Biochemist: The site centres on a tryptophan in a loop of our target, a NUDIX domain-containing protein from Hyphomicrobiales.

Target: MSIGKMLNFQYAALPYRKLSGTALEVMLITSRDTGRWVIPKGWPVVGEAAWDSAAREAREEAGLVGRTGRRAVGRYHYEKLLENGSSIWCMVEVFALEVEQQLASWPERDQRLTRWFVLQEAADAVDEPELGSVIRDLPNHIAPE

Starting minibinder: HRLLGVEVSERDIRLYARLFVELFRRYYAGEGSQRELMREFARRFAEEGDAALAENAAVNFAGNLDDARSESDYERYLRRQERALAQ

Predicted starting complex, target first:
Amino acid sequence: MSIGKMLNFQYAALPYRKLSGTALEVMLITSRDTGRWVIPKGWPVVGEAAWDSAAREAREEAGLVGRTGRRAVGRYHYEKLLENGSSIWCMVEVFALEVEQQLASWPERDQRLTRWFVLQEAADAVDEPELGSVIRDLPNHIAPE
Amino acid sequence: HRLLGVEVSERDIRLYARLFVELFRRYYAGEGSQRELMREFARRFAEEGDAALAENAAVNFAGNLDDARSESDYERYLRRQERALAQ
Repeated sequence: MSIGKMLNFQYAALPYRKLSGTALEVMLITSRDTGRWVIPKGWPVVGEAAWDSAAREAREEAGLVGRTGRRAVGRYHYEKLLENGSSIWCMVEVFALEVEQQLASWPERDQRLTRWFVLQEAADAVDEPELGSVIRDLPNHIAPE
Repeated sequence: HRLLGVEVSERDIRLYARLFVELFRRYYAGEGSQRELMREFARRFAEEGDAALAENAAVNFAGNLDDARSESDYERYLRRQERALAQ
């Protein structure tokens, strides 16, 4: 850890659904700050398992319910600028969420767009190259039918 | 338990939640800036818990303050920590 810099962890859900054959779609959401395409993510809650935190964020931010893997499928970093003028680097651990449904109502429904993307398009739509790679690699982490 | 990339004791988990609830309520009530409350969080965490974690815990808390945009967000974020304390 360098002087004046600290790594901070968040947990994210990479929401996906299976189409016919081997085709996958991934749901992205718009960030509330800049409107760029991201995946649901948030800060840890003490006493909550990482994959449960990822699932909760997906439900609260995108209305998603489904099966969440307990092993991270990847990680990415991004820089977060806080209101107080500080800048921190966040490490995001990503858990796959096989979506079973999107609820009709959820806390952030009116604050974010949600959209299904073909896998490669989702990987191209996010700003972080590492997140793009995690999205592209998703098929390697989910079990065959 | 892992928090901030390191193993965290049950005592430190509960300390985090207790400080969070107190200081988050003060922020929502307009009693202190994000920077002031982040500093207070770090100081109290260093005094009562594992000092090596204090800065990271305080930054985590400040990130939650920064993400909260509405009264509903504040209530959700507080409820998360209150549940942790009840365990």

How do they meet?

Structural biologist: The binder's third helix lies against that residue, Trp43. Beside it, the target offers nonpolar Pro44, Val45 and Val46, with charged Arg32, Glu60 and Lys80 elsewhere in the site. All structures and binding outcomes here come from predictions of the interface, not measurements.

Biochemist: Each variant is compared with the parent, the best design so far. What about L3F+D66Y?

Structural biologist: Binder Leu3, in a strand, rests on target Pro44 and Val46; Asp66, in helix three, pairs with Lys80 and hydrogen-bonds to Glu83's backbone. Computed binding holds level, so the parent stays. Phe3 keeps leucine's partners, while Tyr66 contacts Leu82 and Glu83 without either polar bond. Opposing effects could be cancelling.

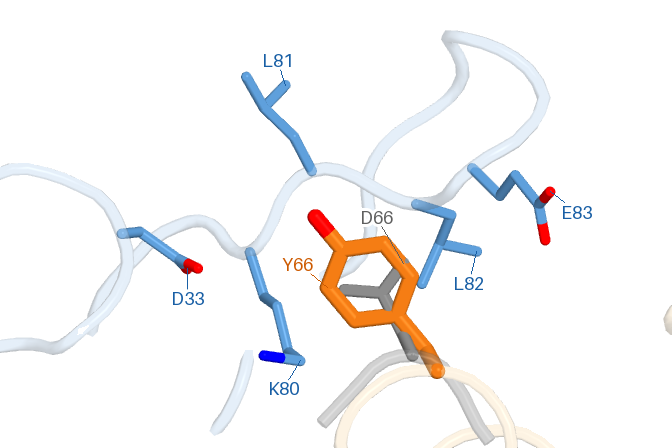
D66Y near target Lys80, Leu82 and Glu83, with the old side chain gray, the new one orange and the target blue. Dashes in these pictures mark polar contacts in a single prediction; some don't hold up in repeat predictions, and the text doesn't count them.

Biochemist: And Q81H?

Structural biologist: The binder's Gln81, in helix four, grazes target Val45 and Val46. Computed binding hardly moves, and the change is dropped. Histidine settles against Val45, but contacts with Asn84 and Met6 fade elsewhere.

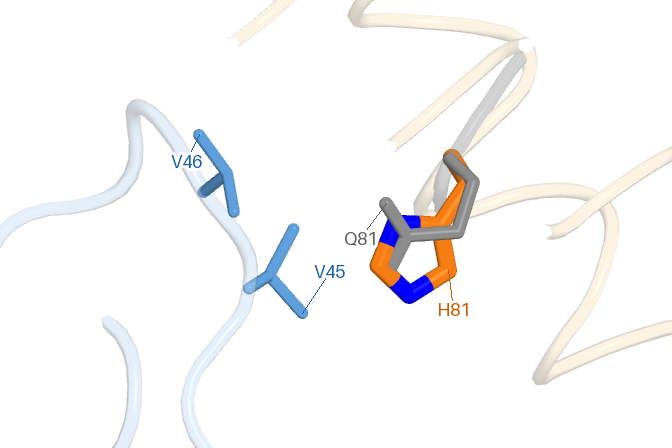
Q81H beside target Val45 and Val46.

Biochemist: What does N56P+D66S do?

Structural biologist: In helix three, Asn56 touches the target's Met6, and Asp66 has its salt bridge to Lys80. Computed binding is about unchanged, so neither change stays. Pro56 lets go of Met6; Ser66 loses the bridge but still bonds to Glu83's backbone. The bridge seems dispensable in this setting.

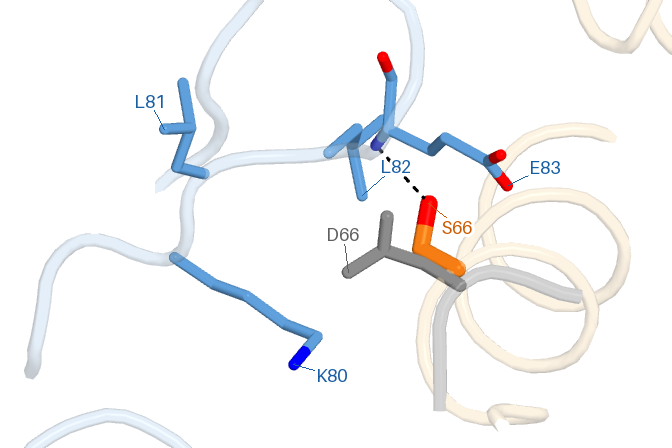
D66S with target Lys80, Leu82 and Glu83.

Biochemist: How about I13L+Y27N+N60H+S70T?

Structural biologist: In helix one, Ile13 touches target Val46 and Tyr27 hydrogen-bonds to Glu83. Asn60, in helix three, only brushes the Trp43 region, and loop residue Ser70 has no steady partner. Computed binding goes up, and this becomes the parent. His60 lays its ring against Trp43 and Pro44, Leu13 keeps Val46, Asn27 loses its bond and Thr70 skims Gln111. The added ring surface is a plausible cause, though the changes aren't separated.

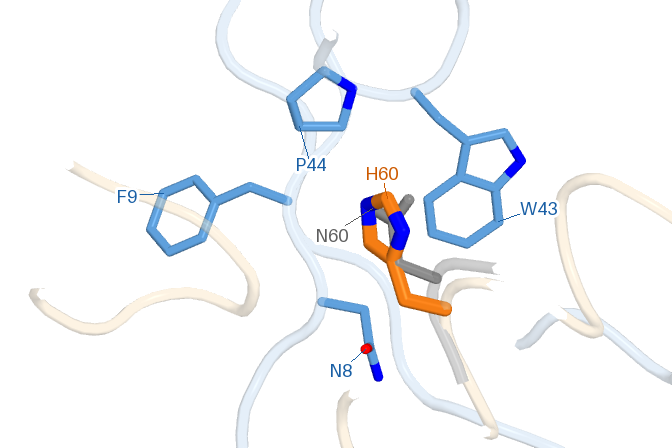
N60H among target Asn8, Phe9, Trp43 and Pro44.

Biochemist: What happens with L3F alone?

Structural biologist: In this parent, Leu3 scarcely reaches the target's Pro44. Computed binding goes up sharply, and Phe3 is carried forward. Its larger ring spans Pro44, Val45 and Val46, while binder His60 gains contact with Asn8 and a hydrogen bond to Phe9's backbone. Covering that nonpolar patch probably seats the binder better. The earlier tie involved both Tyr66 and a different parent, so context appears to matter.

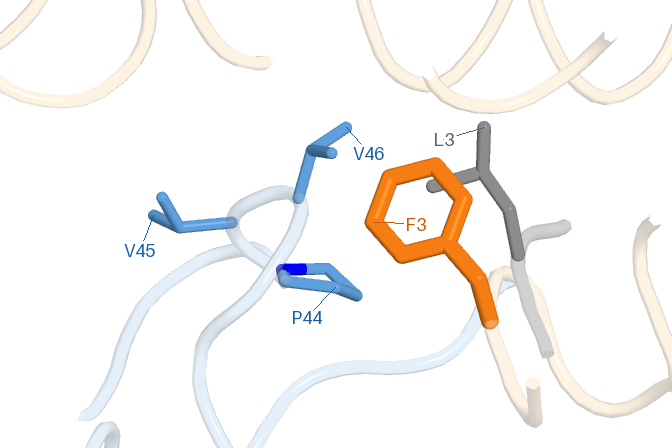
L3F at target Pro44, Val45 and Val46.

Biochemist: And L4V+D73Y?

Structural biologist: Leu4, in a binder loop, brushes target Phe9; Asp73, in helix four, forms a salt bridge with Arg32. Computed binding goes down steeply, and the parent stands. No reliable pose emerges. Tyrosine cannot supply the charge that paired with Arg32, but valine may share the blame.

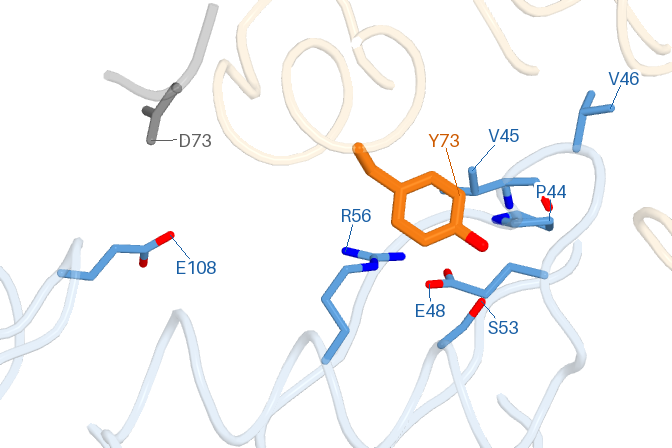
D73Y, with the variant laid onto the parent's pose, and target residues including Val45, Arg56 and Glu108.

Biochemist: What of G5F+Y16L+H60Y+Y77D?

Structural biologist: Binder Gly5 and Tyr77 lightly touch target Phe9 and Arg32 respectively, Tyr16 rests on Val46, and His60 links Asn8, Phe9, Trp43 and Pro44. Down goes computed binding, by a wide margin, so nothing is kept. The binder shifts: Phe5 reaches Lys5 and Phe9, and Tyr60 contacts Leu7, Trp43 and Pro44, but Leu16 leaves Val46 and Asp77 has no partner. Phe3 loses its whole patch, which likely outweighs the additions.

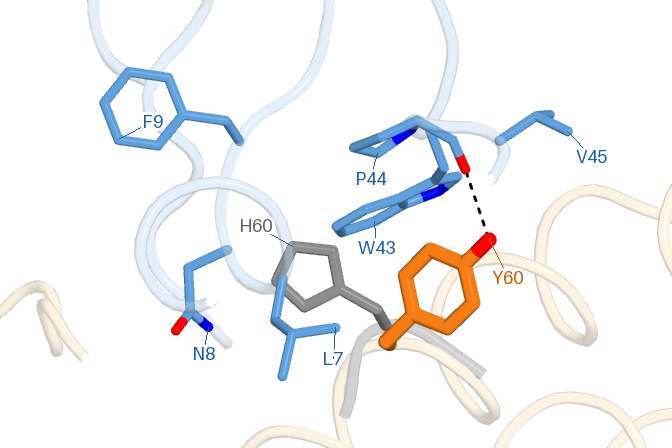
H60Y with target Leu7, Phe9, Trp43 and Pro44.

Biochemist: How does N64L+Q81L fare?

Structural biologist: Asn64, in helix three, lies against the target's Trp43, and Gln81 skirts the nonpolar patch. Computed binding goes down a long way, and both are discarded. There is no trustworthy pose to explain why; simply adding hydrophobic side chains near hydrophobic targets is apparently insufficient.

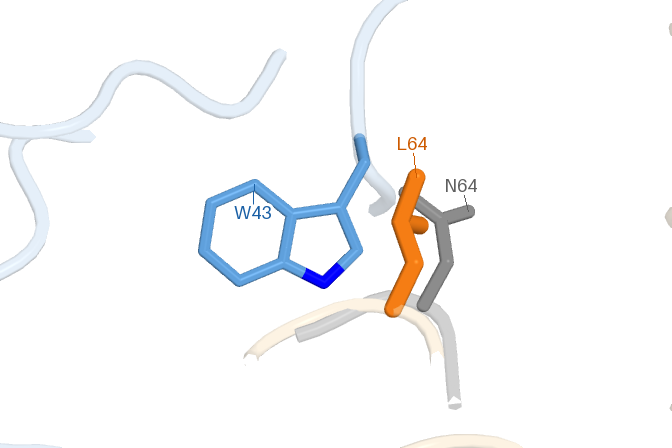
N64L next to target Trp43.

Biochemist: And A17K+R35W+E55I+D67F?

Structural biologist: Binder Ala17 grazes target Val46, Arg35 bonds to Asn84's backbone, and Glu55 has no steady contact. Asp67, in helix three, hydrogen-bonds to Trp43 and Arg32 and pairs with Lys80. The parent stays, as computed binding goes down heavily. The binder cannot be placed confidently. Phenylalanine can replace neither aspartate's side-chain hydrogen bond nor its charge, making D67F one suspect.

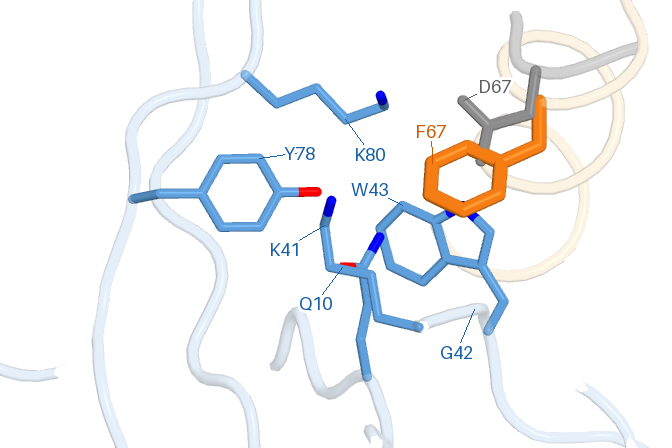
D67F near target Gln10, Trp43, Tyr78 and Lys80.

Biochemist: What about Q34A+H60N+G63A+D66S?

Structural biologist: Gln34, in helix two, bonds to target Asn84, and Gly63's backbone bonds to Trp43; His60 and Asp66 hold their places by Trp43 and Lys80. Computed binding goes far down, and the variant is set aside. Ala63 touches Trp43 without that bond, while Ala34, Asn60 and Ser66 make only glancing contacts. Phe3 also loses Val45. Since serine was tolerated earlier, the other losses may matter more.

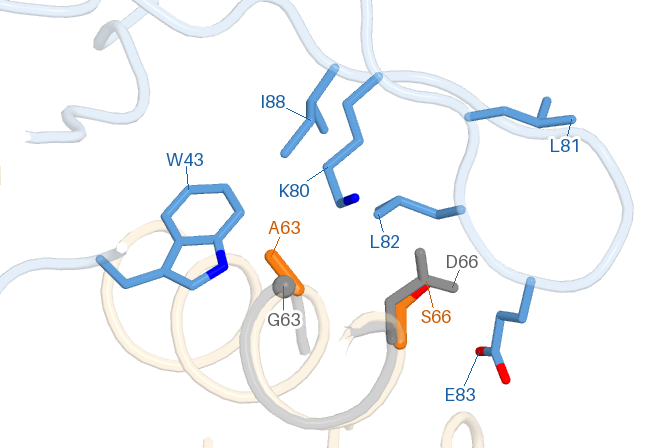
D66S and G63A with target Trp43, Lys80, Leu82 and Glu83.

Biochemist: And L13I+D66V?

Structural biologist: Binder Leu13 sits on target Val46, while Asp66 engages Lys80, Leu82 and Glu83. Computed binding goes down, leaving the parent in place. Ile13 keeps Val46, but Val66 merely skims Lys80 and Leu81, and binder Gln34 loses Asn84. Both tied variants at position 66 kept contact with Leu82 and Glu83, so losing that may matter more than losing the charge.

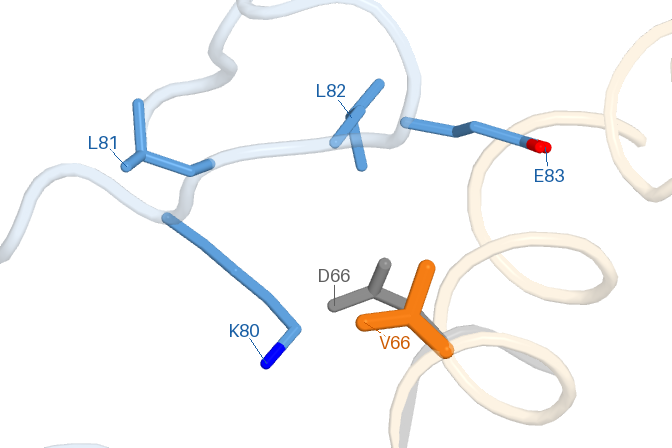
D66V beside target Lys80, Leu81, Leu82 and Glu83.

Biochemist: What comes of A17V+M38Q+R69F+R80V?

Structural biologist: Binder Ala17 and Met38 just reach target Val46 and Asn84 respectively, and loop residue Arg69 leans on Arg32. Arg80, in helix four, lies along Val45 and Arg56 and pairs with Glu60. Computed binding goes down drastically, and none is retained. The pose is uncertain. Valine lacks arginine's reach and charge, which could contribute.

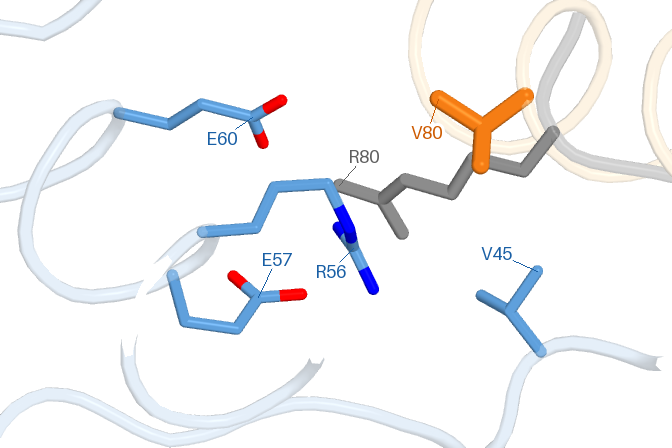
R80V with target Val45, Arg56, Glu57 and Glu60.

Biochemist: How about L13I+N64I+R69H+T70K?

Structural biologist: The binder's Leu13, Asn64 and Arg69 contact target Val46, Trp43 and Arg32 respectively, and Thr70 brushes Gln111. The parent remains, with computed binding going down markedly. Both isoleucines keep their partners, His69 adds a bond to Arg32, and Lys70 reaches Gln111. However, Phe3 loses Val45 and His60 loses Asn8 and Phe9, suggesting that peripheral gains don't repay a disturbed centre.

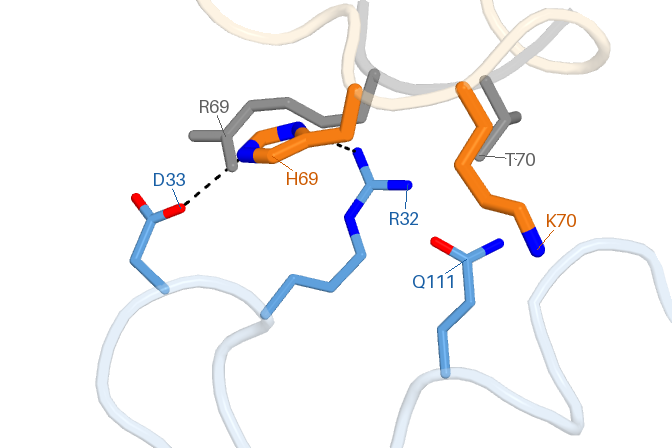
R69H and T70K near target Arg32, Asp33 and Gln111.

Biochemist: And V59A?

Structural biologist: Val59, in helix three, fits against the target's Asn8 and Ile88. Computed binding stays much the same, and the parent keeps valine. Alanine hardly reaches either residue, so those contacts seem to contribute little.

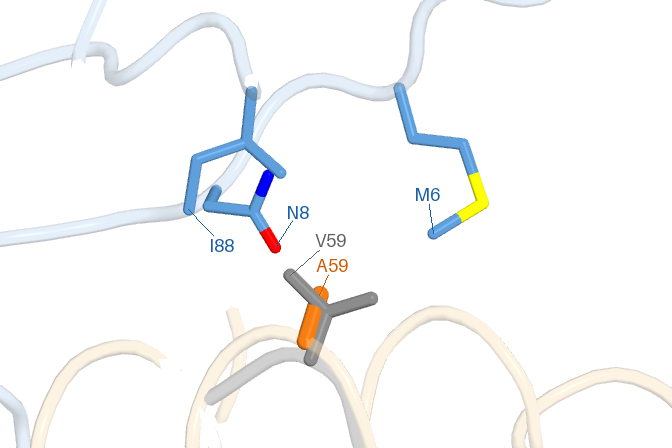
V59A with target Met6, Asn8 and Ile88.

Biochemist: What does E55L+H60R do?

Structural biologist: Binder Glu55 lacks a steady partner, whereas His60 bonds to target Asn8 and Phe9's backbone and rests on Trp43 and Pro44. Computed binding goes down, so both are left behind. Leu55 picks up Met6, and Arg60 keeps Trp43 and Pro44 but neither hydrogen bond. Phe3 slips off Val45. Histidine's compact, polar ring probably fits better than a long, flexible side chain.

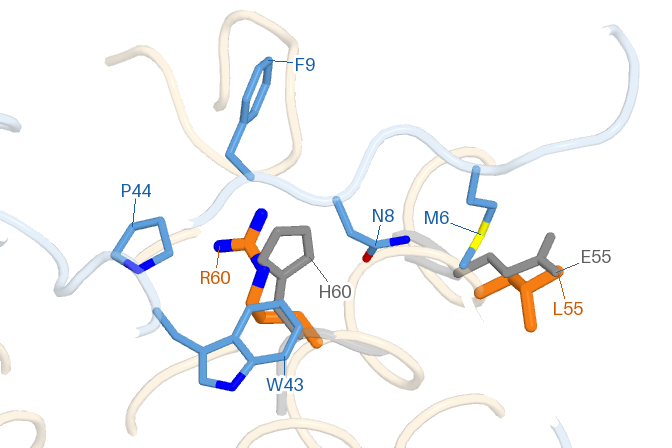
H60R and E55L among target Met6, Asn8, Phe9, Trp43 and Pro44.

Biochemist: And N56H+Q81M?

Structural biologist: Binder Asn56 touches target Met6, and Gln81 sits loosely by Pro44, Val45 and Val46. Computed binding goes up, making this the parent. His56 keeps Met6, Met81 lies against both valines, and binder Leu4 gains Pro44. Flexible, nonpolar methionine may complete the cover over that patch, although His56 could contribute too.

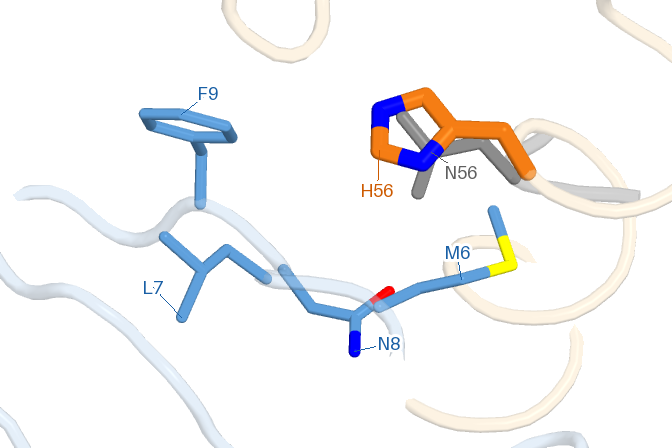
N56H beside target Met6, Leu7, Asn8 and Phe9.

Biochemist: Which design is best overall?

Structural biologist: That last variant, carrying L3F+I13L+Y27N+N56H+N60H+S70T+Q81M. Its computed binding is far above the start's, with a confidently predicted interface.

Final minibinder: HRFLGVEVSERDLRLYARLFVELFRRNYAGEGSQRELMREFARRFAEEGDAALAEHAAVHFAGNLDDARTESDYERYLRRMERALAQ

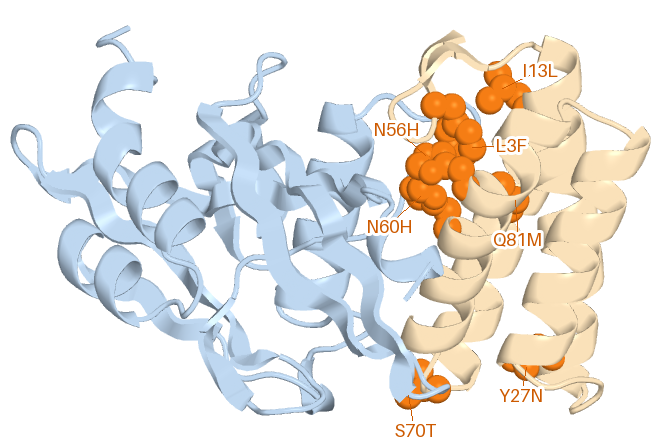
The final complex, with the target pale blue, the binder pale orange and side chains differing from the start as orange spheres.

Biochemist: So what does this target want from a binder?

Structural biologist: The predictions favor nonpolar cover over its Pro44, Val45 and Val46. Binder Phe3 has the clearest support, accompanied by Leu13, Tyr16 and Met81. Around target Trp43, they favor histidine at binder position 60, combining ring contact with hydrogen bonding, alongside Gly63, Asn64 and Asp67. The best design also keeps complementary charges: binder Asp66 and Asp67 with target Lys80, Asp73 with Arg32, and Arg76 and Arg80 with Glu60. Position 59 tolerates a smaller side chain, and 66 sometimes tolerates losing its charge.

They argue against replacing His60, putting hydrophobic residues at 64, 67, 73 or 80, and adding peripheral contacts that pull Phe3 off its patch. Those warnings all come from combined changes, so the cost at any single position remains an inference.